Client: My target is a TFIIS-type domain-containing protein from a Candidatus Aenigmatarchaeota archaeon. The site lies mostly on its strands, with nearby loops and a helix contributing, and the binder is an antibody Fv.

Target: MTLEYITMREMENSKGEVKGRIRIMKTKEETSAMVDITCPECGYNEKRREEWREPFVTGLKMKQAFFLKCSKCAYSVKMLKLKKEAAKKAKAAKK

Starting design: VH: EVQLVESGGGLVQPGGSLRLSCAASGLTSGDSYYSWVRQAPGKGLEWVSVFGYLGFTNNADSVKGRFTISRDNSKNTLYLQMNSLRAEDTAVYYCARHDFSEGEYVWGQGTTVTVSS VL: DIQMTQSPSSLSASVGDRVTITCRASQSVHLWLNWYQQKPGKAPKLLIYAASILSSGVPSRFSGSGSGTDFTLTISSLQPEDFAIYYCQEDWSSGYGATFGPGTKVDIK

The predicted pose of the binder on its target:
């Protein structure tokens, strides 16, 4: 198995509390990624497969992103695939 | 290079408290996680607690309600507050910093906690 | 909760031997499996993460394989400095690096 992509990210709820977490692992051999998400709003945790294409992987080039929804509540998140680009966006949002 | 130095270990009575410190050079607010891992004499490794880069925390069930992990950003220092100590908490406590996506794991030298009458 | 087992619990081998250590998880951890080396009186050192990816600075004689529940650490040609205890660790659980295996002691003859 050859690793293509891996990330682990923390997420704030609407109150600004760091209650969420997401982990994504994709191998080159598989067409789907393993996703482990803990919803920052409701706390629901699940591990599931997401196909490595639209709607999960969206956008182009340096603006590629993941789109994920909570299976239990209305929470959704769009996060930049490139770790350094996501960090820049997070710093700008704290302004 | 990141270096981690643990301190605050010692001998304590059952029911007592200790606060462990992990001083880090080069702590970042980026995507690195910190953890406490312990090793009882002659035994294997046991994960204890984690502190995420935005402040996510989680504790092992064996210490939940008794141990609290925290960080002082101004001092680049991670803490483990240990309350209601038991004999089974006797161990060398390691602080570790890891970035899973980069394969970088740094461990301190450990600090020894002995819980005995 | 995930239980981790390792086999063998200990072994002795000669310099130059191929050594294989196995790790089994009670349920699938996909590729979220790490291997550590710990020498007497020292902190653990990461060898392999994501089941097969060699950590920076680790000699190429170390390799990892497996996915799901069954994982293998291989030392292709054992060296005197490889005397240590080797631990696997699953990183799939809700905690970061939640469960370690019990360890495999490698003695050099």
């Amino acid at each position: 198995m050859t690793l293509e992509y891996i990330t682990m990210r923390e997420m704030e709820n609407s109150k600004g509390e760091v209650k969420g977490r997401i982990r994504i692992m994709k191998t080159k051999e598989e067409t789907s990624a393993m996703v482990d998400i803990t919803c920052p709003e409701c706390g629901y945790n699940e591990k599931r497969r997401e196909e490595w294409r639209e709607p999960f992987v969206t956008g182009l080039k340096m603006k590629q992103a993941f789109f994920l929804k909570c299976s239990k509540c209305a929470y959704s998140v769009k996060m930049l695939k490139l770790k350094k680009e996501a960090a820049k966006k997070a710093k700008a949002a704290k302004k | 290079e990141v270096q981690l130095v643990e301190s605050g270990g010692g001998l304590v009575q059952p029911g007592g408290s200790l606060r462990l410190s992990c001083a880090a050079s080069g702590l970042t607010s980026g995507d690195s996680y910190y953890s406490w891992v312990r090793q009882a004499p002659g035994k294997g490794l046991e994960w204890v607690s984690v502190f995420g880069y935005l402040g996510f925390t989680n504790n092992a069930d064996s210490v939940k309600g008794r141990f609290t992990i925290s960080r002082d950003n101004s001092k680049n220092t991670l803490y483990l507050q240990m309350n209601s100590l038991r004999a089974e908490d006797t161990a060398v406590y390691y602080c570790a910093r890891h970035d899973f996506s980069e394969g970088e794991y740094v461990w301190g030298q450990g600090t020894t906690v002995t819980v005995s009458s | 909760d995930i239980q981790m087992t390792q086999s063998p619990s200990s072994l002795s081998a000669s310099v130059g031997d191929r050594v294989t250590i196995t790790c089994r998880a009670s349920q699938s951890v996909h590729l979220w499996l790490n291997w550590y080396q710990q020498k007497p009186g020292k902190a653990p050192k990461l060898l392999i993460y994501a089941a097969s990816i060699l950590s920076s600075g680790v000699p190429s004689r170390f390799s990892g394989s497996g996915s799901g529940t069954d994982f293998t650490l291989t030392i292709s040609s054992l060296q005197p400095e490889d005397f240590a205890i080797y631990y696997c660790q699953e990183d799939w659980s809700s905690g970061y690096g939640a469960t370690f295996g019990p360890g495999t002691k490698v003695d050099i003859k």

Consultant: Every structure and outcome here is predicted, with no binding measurements behind it. Numbering is sequential along each chain; I mark binder residues as heavy or light, and the rest are the target's. Initially, the heavy CDR-H2 backbone hydrogen-bonds to target Glu10, heavy Tyr33 and Phe100 rest against target Met8, and light Leu31 and Trp32 cover target Met25.

Client: Is the heavy D31E variant worth pursuing for binding?

Consultant: Not for binding, which is predicted to be about unchanged, so the starting design stays. Heavy Asp31 in CDR-H1 forms a salt bridge with target Lys83. The longer glutamate pairs with Arg9 instead while leaning on Lys83, and hydrogen bonds from heavy Phe56 and Ser101 disappear. It looks like an even trade.

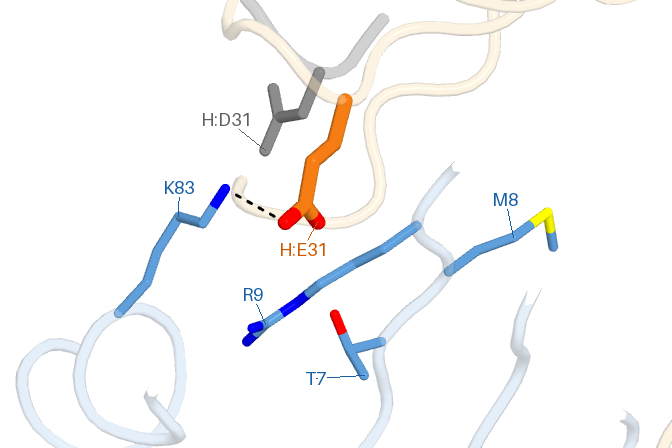
Heavy D31E, with the old side chain gray, the new one orange, and target Thr7, Met8, Arg9 and Lys83 blue. Here and below, any dashes link polar atoms that lie close in one sampled model; only those that persist from model to model count as bonds in the text.

Client: Is binding lower or higher after light S52A?

Consultant: Higher in the prediction, making this the best design so far. Serine and alanine at this CDR-L2 position both merely graze target Met1. Neighbouring light Ile53 gains packing against Met1, while heavy Ser101 loses its hydrogen bond to target Lys83. The benefit may be indirect, through how the loop settles.

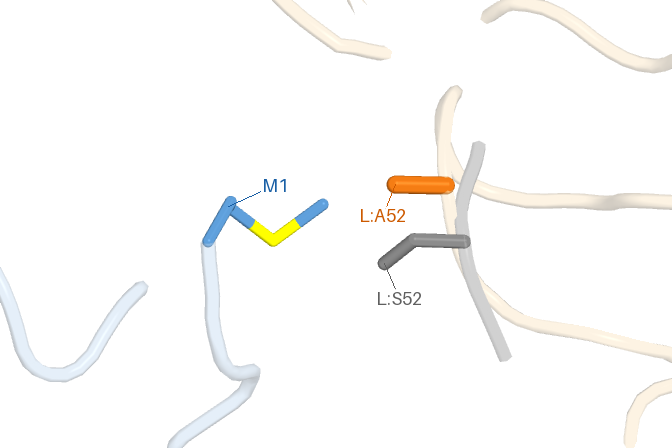
Light S52A beside target Met1.

Client: Is complex formation favoured or disfavoured by heavy L54N?

Consultant: Strongly disfavoured, as modelled, so leucine stays. Heavy Leu54 in CDR-H2 lies against target Glu10 and Val18 and bonds to Glu10 through its backbone. The variant cannot be placed reliably, so its contacts are unknown. Polar asparagine may be a poor substitute for leucine's nonpolar fit.

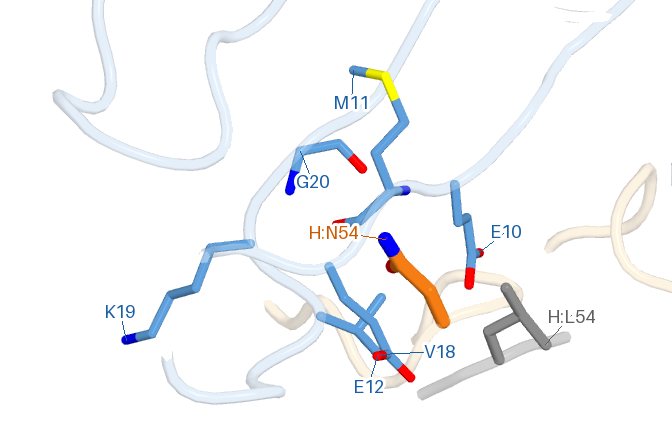
Heavy L54N laid onto the earlier pose, with target Glu10, Met11, Glu12 and Val18.

Client: What's light H30L likely to do to binding?

Consultant: Likely diminish it, so it is dropped. In the best design so far, light His30 in CDR-L1 touches target Met34 and hydrogen-bonds to Arg49. Leucine keeps only the Met34 contact, and light Ile53 leaves target Met1. Gains at heavy Ser101 and light Ser94 apparently don't compensate.

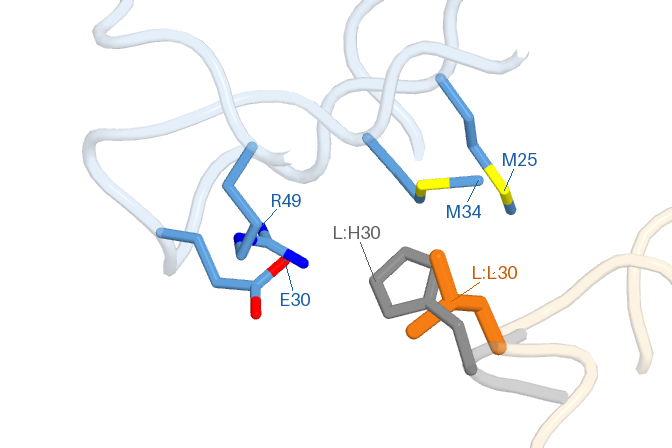
Light H30L with target Met25, Glu30, Met34 and Arg49.

Client: Is the variant with heavy S101F and light G95Y worth pursuing?

Consultant: No, it is predicted to bind worse, and neither is kept. Both small CDR3 residues hardly reach the target. Heavy Phe101 now meets target Ala87 and light Tyr95 meets target Arg21, but heavy Phe56 loses its backbone bond to target Glu10. The added bulk may shift the binder, though neither substitution can be blamed alone.

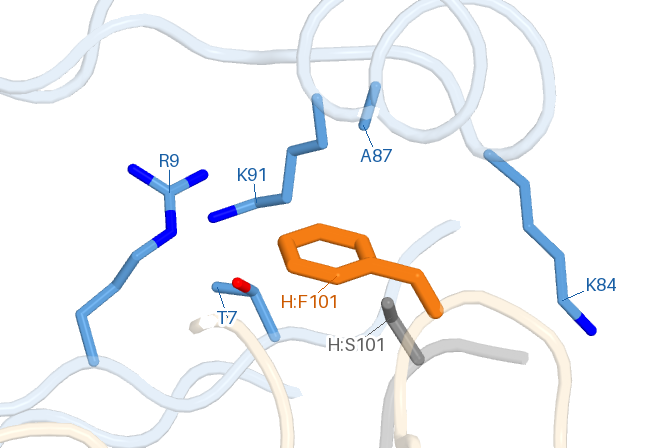
Heavy S101F, the old binder laid onto the new pose, with target Thr7, Arg9, Lys84, Ala87 and Lys91.

Client: Is binding lower or higher after heavy G55D?

Consultant: Far lower, by prediction, so glycine stays. Heavy Gly55 gives target Glu10 a backbone hydrogen bond, and the variant has no dependable bound arrangement. Aspartate might repel that glutamate or strain a turn that needs glycine's flexibility.

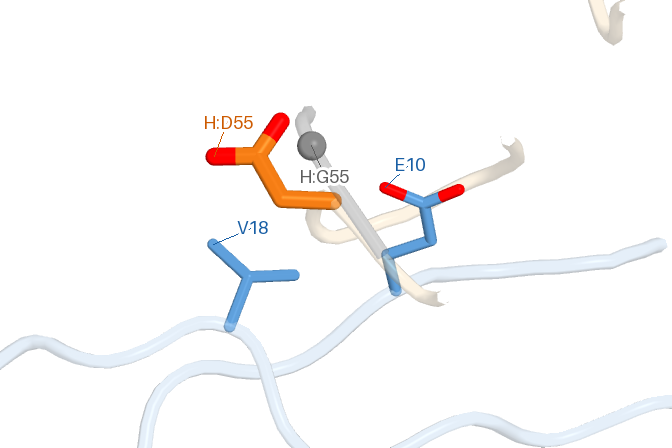
Heavy G55D laid onto the earlier pose, with target Glu10 and Val18.

Client: Is complex formation favoured or disfavoured by heavy G52H?

Consultant: Heavily disfavoured in the model, and it is set aside. Heavy Gly52 only brushes target Glu10, and where the histidine variant sits is uncertain. I infer that CDR-H2 has no room for a ring here: a residue with little contact may matter by being small.

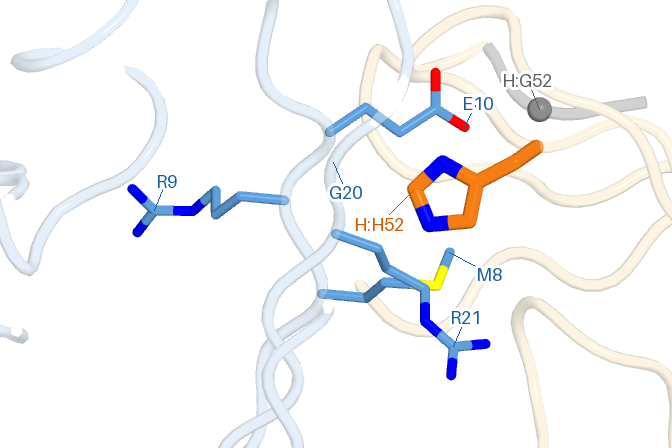
Heavy G52H laid onto the earlier pose, with target Met8, Arg9, Glu10, Gly20 and Arg21.

Client: What are heavy Y53D and heavy S101D together likely to do to binding?

Consultant: Likely enhance it, and both enter the best design so far. Heavy Ser101 scarcely meets target Ile6, whereas aspartate hydrogen-bonds to Thr7 and the Met8 backbone and forms a salt bridge with Lys83. Heavy Asp53 keeps its backbone bond to target Glu10 but gives up tyrosine's other contacts there. A short acid seems well suited between strand and lysine, although the gain belongs to the pair.

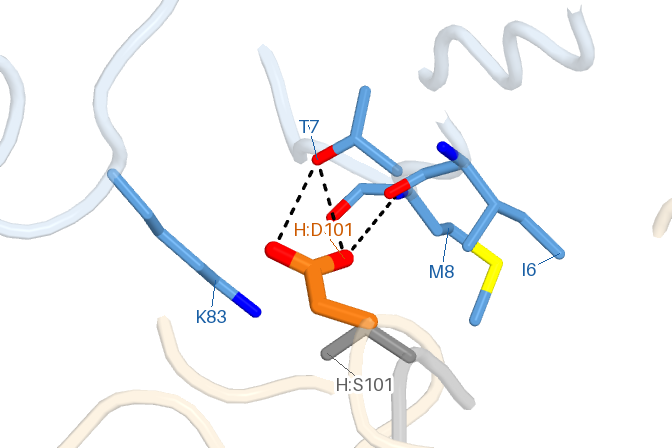
Heavy S101D with target Ile6, Thr7, Met8 and Lys83.

Client: Is the heavy F56G variant worth pursuing?

Consultant: Not on this design; computed binding is about the same, so it isn't adopted. Removing the ring costs packing against target Glu10, Lys19 and Arg21, but the backbone bond to Glu10 survives. Heavy Asp53 and Leu54 gain contacts, perhaps offsetting that and the salt bridges lost at heavy Asp101 and light Asp91.

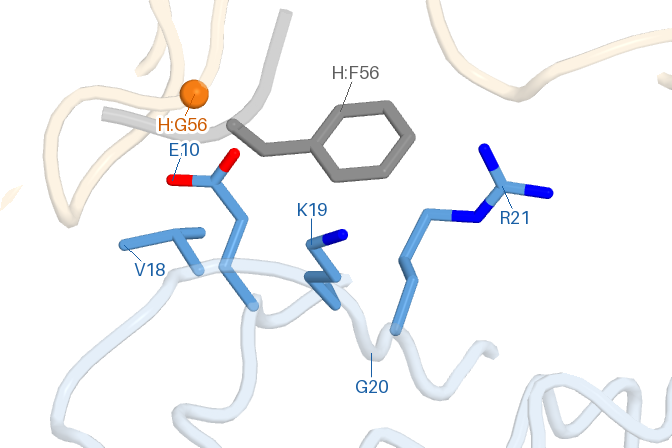
Heavy F56G with target Glu10, Val18, Lys19, Gly20 and Arg21.

Client: Is binding lower or higher after heavy D101N with light Y49S?

Consultant: Much lower, as predicted, so neither carries forward. Heavy Asn101 merely skims target Ile6, losing aspartate's hold on Thr7, Met8 and Lys83. In the framework, light Tyr49 has a faint contact with target Leu3 that serine lacks. The missing charge is a plausible cause, but the framework substitution may contribute.

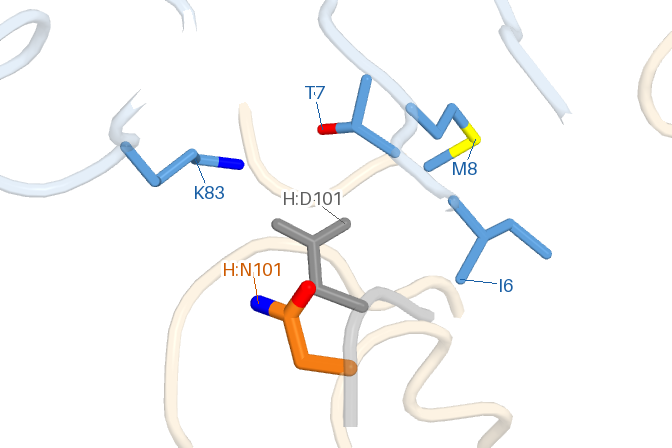
Heavy D101N with target Ile6, Thr7, Met8 and Lys83.

Client: Is complex formation favoured or disfavoured by heavy D101K with light S94A?

Consultant: Disfavoured, the prediction says, and both are dropped. Heavy Lys101 finds no lasting partner, possibly because target Lys83 repels it. In CDR-L3, light Ser94's hydrogen bond to target Asp36 gives way to a backbone bond from alanine to Arg21. Their effects cannot be separated.

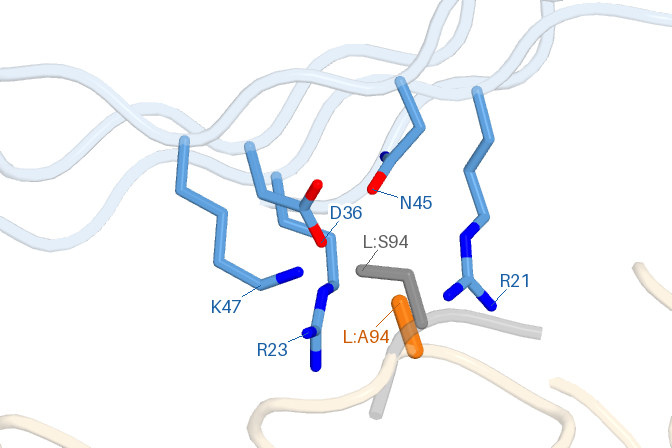
Light S94A with target Arg21, Arg23, Asp36, Asn45 and Lys47.

Client: What are heavy F100L and light S94G likely to do to binding?

Consultant: Likely nothing, so the best design so far stands. Leucine keeps heavy Phe100's packing against target Thr7 and Met8, though not Ile6. Light Gly94 lacks serine's bond to target Asp36, while heavy Asp31 gains one to the target Met8 backbone. A smaller hydrophobic residue seems tolerable at heavy 100, at least in this pairing.

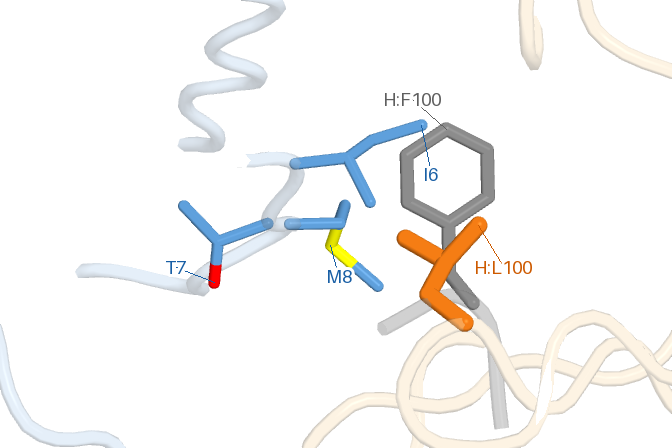
Heavy F100L with target Ile6, Thr7 and Met8.

Client: Is the heavy L54Y variant worth pursuing?

Consultant: No, it is expected to bind far worse, and leucine remains. Tyrosine makes the same kinds of contact with target Glu10 and Val18, and only light His30's bond to target Arg49 goes. The contacts don't explain so large a drop. With asparagine also faring badly, leucine's particular size and shape may matter.

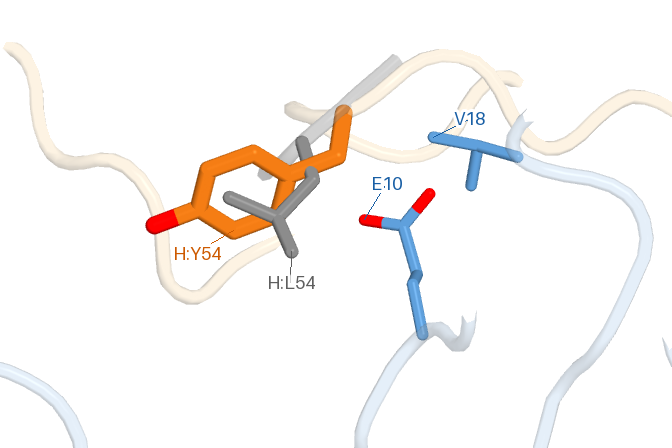
Heavy L54Y with target Glu10 and Val18.

Client: Is binding lower or higher after heavy Y33W?

Consultant: Higher, as computed, and this becomes the best design so far. Heavy Tyr33 in CDR-H1 rests only on target Met8. Tryptophan spreads across Met8, Arg9, Glu10 and Arg21 and hydrogen-bonds to the Met8 backbone, so its broad ring and NH group appear to suit the strand surface. Heavy Asp99 also gains a salt bridge to target Lys83, and light Tyr96 reaches target Met8 and Arg21.

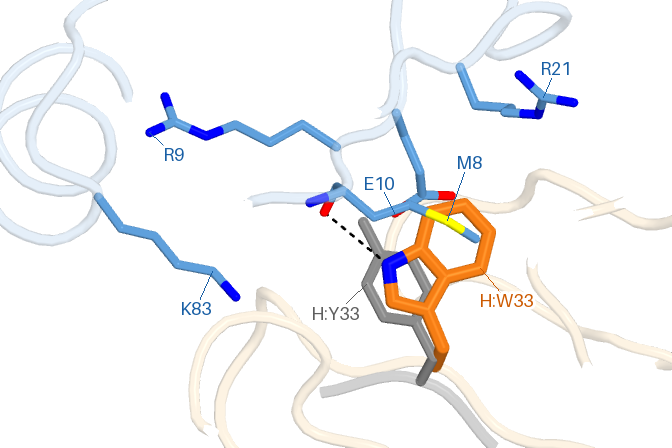
Heavy Y33W with target Met8, Arg9, Glu10, Arg21 and Lys83.

Client: Is complex formation favoured or disfavoured by light H30F with light D91I?

Consultant: Disfavoured in the model, so neither is retained. Light Phe30 still touches target Met34 but cannot make histidine's bond to Arg49. Light Ile91 keeps aspartate's backbone bond to target Arg23, without the complementary charge. Heavy Trp33 also loses part of its hold, suggesting that the pair's effects spread across the interface.

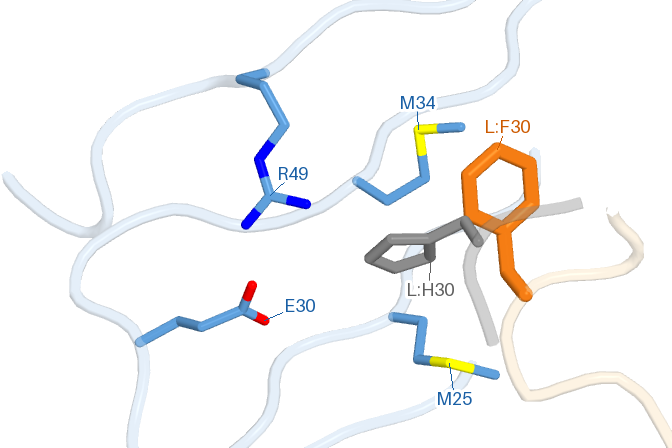
Light H30F with target Met25, Glu30, Met34 and Arg49.

Client: What's heavy F56G likely to do to binding in the current design?

Consultant: Likely enhance it, and it joins the best design so far. Glycine again keeps the backbone bond to target Glu10 while shedding the ring's packing, here against Glu10, Lys19, Gly20 and Arg21. Heavy Asp53 gains contact with target Arg9 and the Glu10 backbone, despite nearing Glu10's like charge, and some polar contacts elsewhere lapse. Only heavy Trp33 distinguishes this from the earlier, neutral attempt; perhaps its coverage of target Glu10 and Arg21 makes the phenyl ring dispensable.

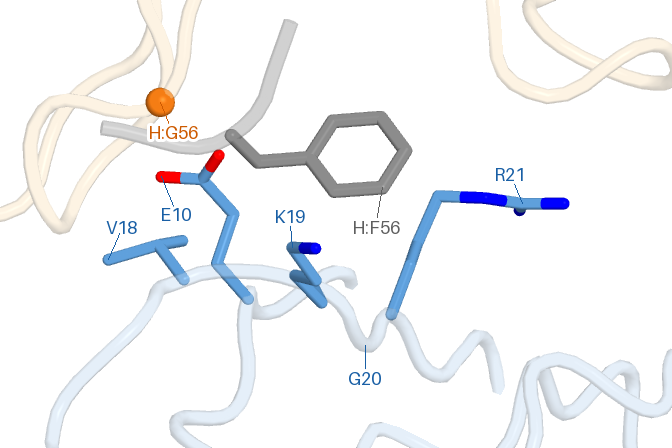
Heavy F56G with target Glu10, Val18, Lys19, Gly20 and Arg21.

Client: Is the light H30Y variant worth pursuing?

Consultant: Not for binding, which is modelled as about unchanged, so histidine stays. Tyrosine retains target Met34, adds packing against Met25 and Glu30, and hydrogen-bonds to Glu30. However, heavy Trp33 loses its bond to the target Met8 backbone, which may cancel the local gain.

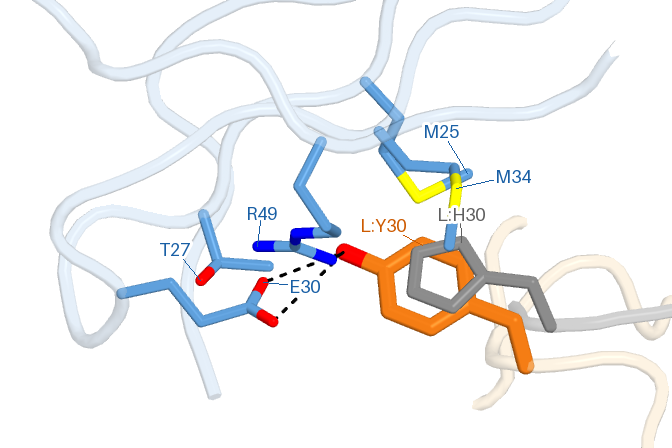
Light H30Y with target Met25, Thr27, Glu30, Met34 and Arg49.

Client: Is binding lower or higher after light W92F?

Consultant: Neither; the prediction is essentially the same, and tryptophan is kept. By now light Trp92 in CDR-L3 only grazes target Arg21 and Arg23. Phenylalanine reaches Met8 and bonds to Arg21 through its backbone, while heavy Trp33 leaves target Arg9. Contacts seem to be redistributed without net benefit.

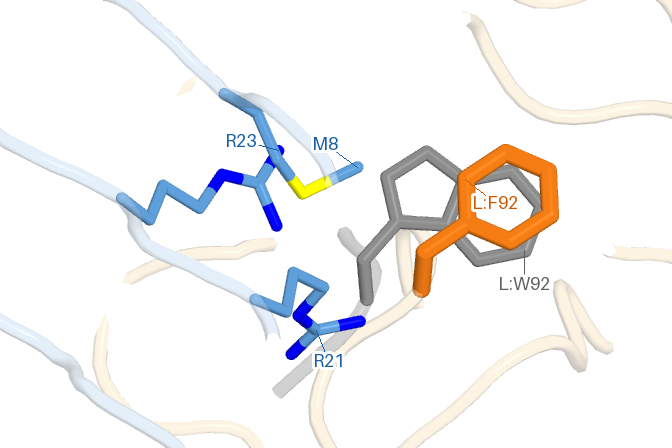
Light W92F with target Met8, Arg21 and Arg23.

Client: Which design is best overall?

Consultant: The one combining light S52A with heavy Y33W, Y53D, F56G and S101D. It is predicted to bind far better than the start, with a confidently modelled interface.

Final design: VH: EVQLVESGGGLVQPGGSLRLSCAASGLTSGDSWYSWVRQAPGKGLEWVSVFGDLGGTNNADSVKGRFTISRDNSKNTLYLQMNSLRAEDTAVYYCARHDFDEGEYVWGQGTTVTVSS VL: DIQMTQSPSSLSASVGDRVTITCRASQSVHLWLNWYQQKPGKAPKLLIYAAAILSSGVPSRFSGSGSGTDFTLTISSLQPEDFAIYYCQEDWSSGYGATFGPGTKVDIK

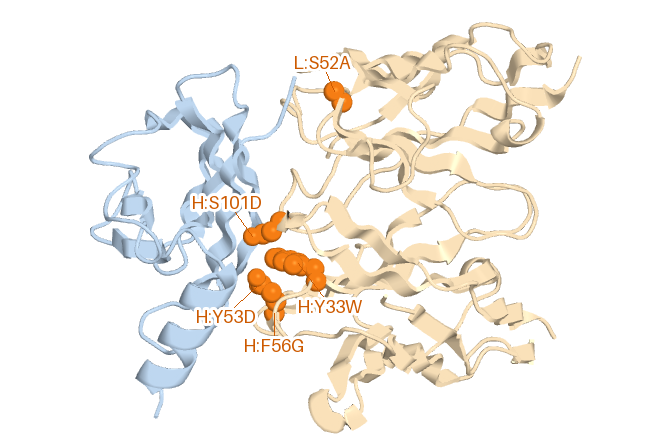
The whole final complex, with the target pale blue, the binder pale orange and side chains that differ from the start as orange spheres.

Client: So what does this target want from a binder?

Consultant: The predictions favour a CDR-H2 loop that holds target Glu10 through the backbone of heavy 53 to 56. That goes with glycine at heavy 52 and 55, leucine at heavy 54 against target Val18, and glycine at heavy 56 once heavy Trp33 is present.

Along target Thr7 to Glu10, they favour that broad tryptophan, a hydrophobic residue at heavy 100, and aspartate at heavy 101 bonding to the strand. The latter arrives together with heavy Asp53, which holds the salt bridge to target Lys83 in the final model.

The light chain supplies mostly nonpolar cover: light Leu31, Trp32 and Ile53 lie over a patch of target Met1, Leu3 and Met25, and alanine is preferred to serine at light 52. Light Asp91 bonds to target Arg23 through its backbone, and light 30 accepts histidine or tyrosine beside target Met34.

The predictions argue against histidine at heavy 52, aspartate at heavy 55, asparagine or tyrosine at heavy 54, and leucine at light 30. With less certainty, since those substitutions come in pairs, they also discourage replacing the acid at heavy 101 or making light 30 and 91 both nonpolar.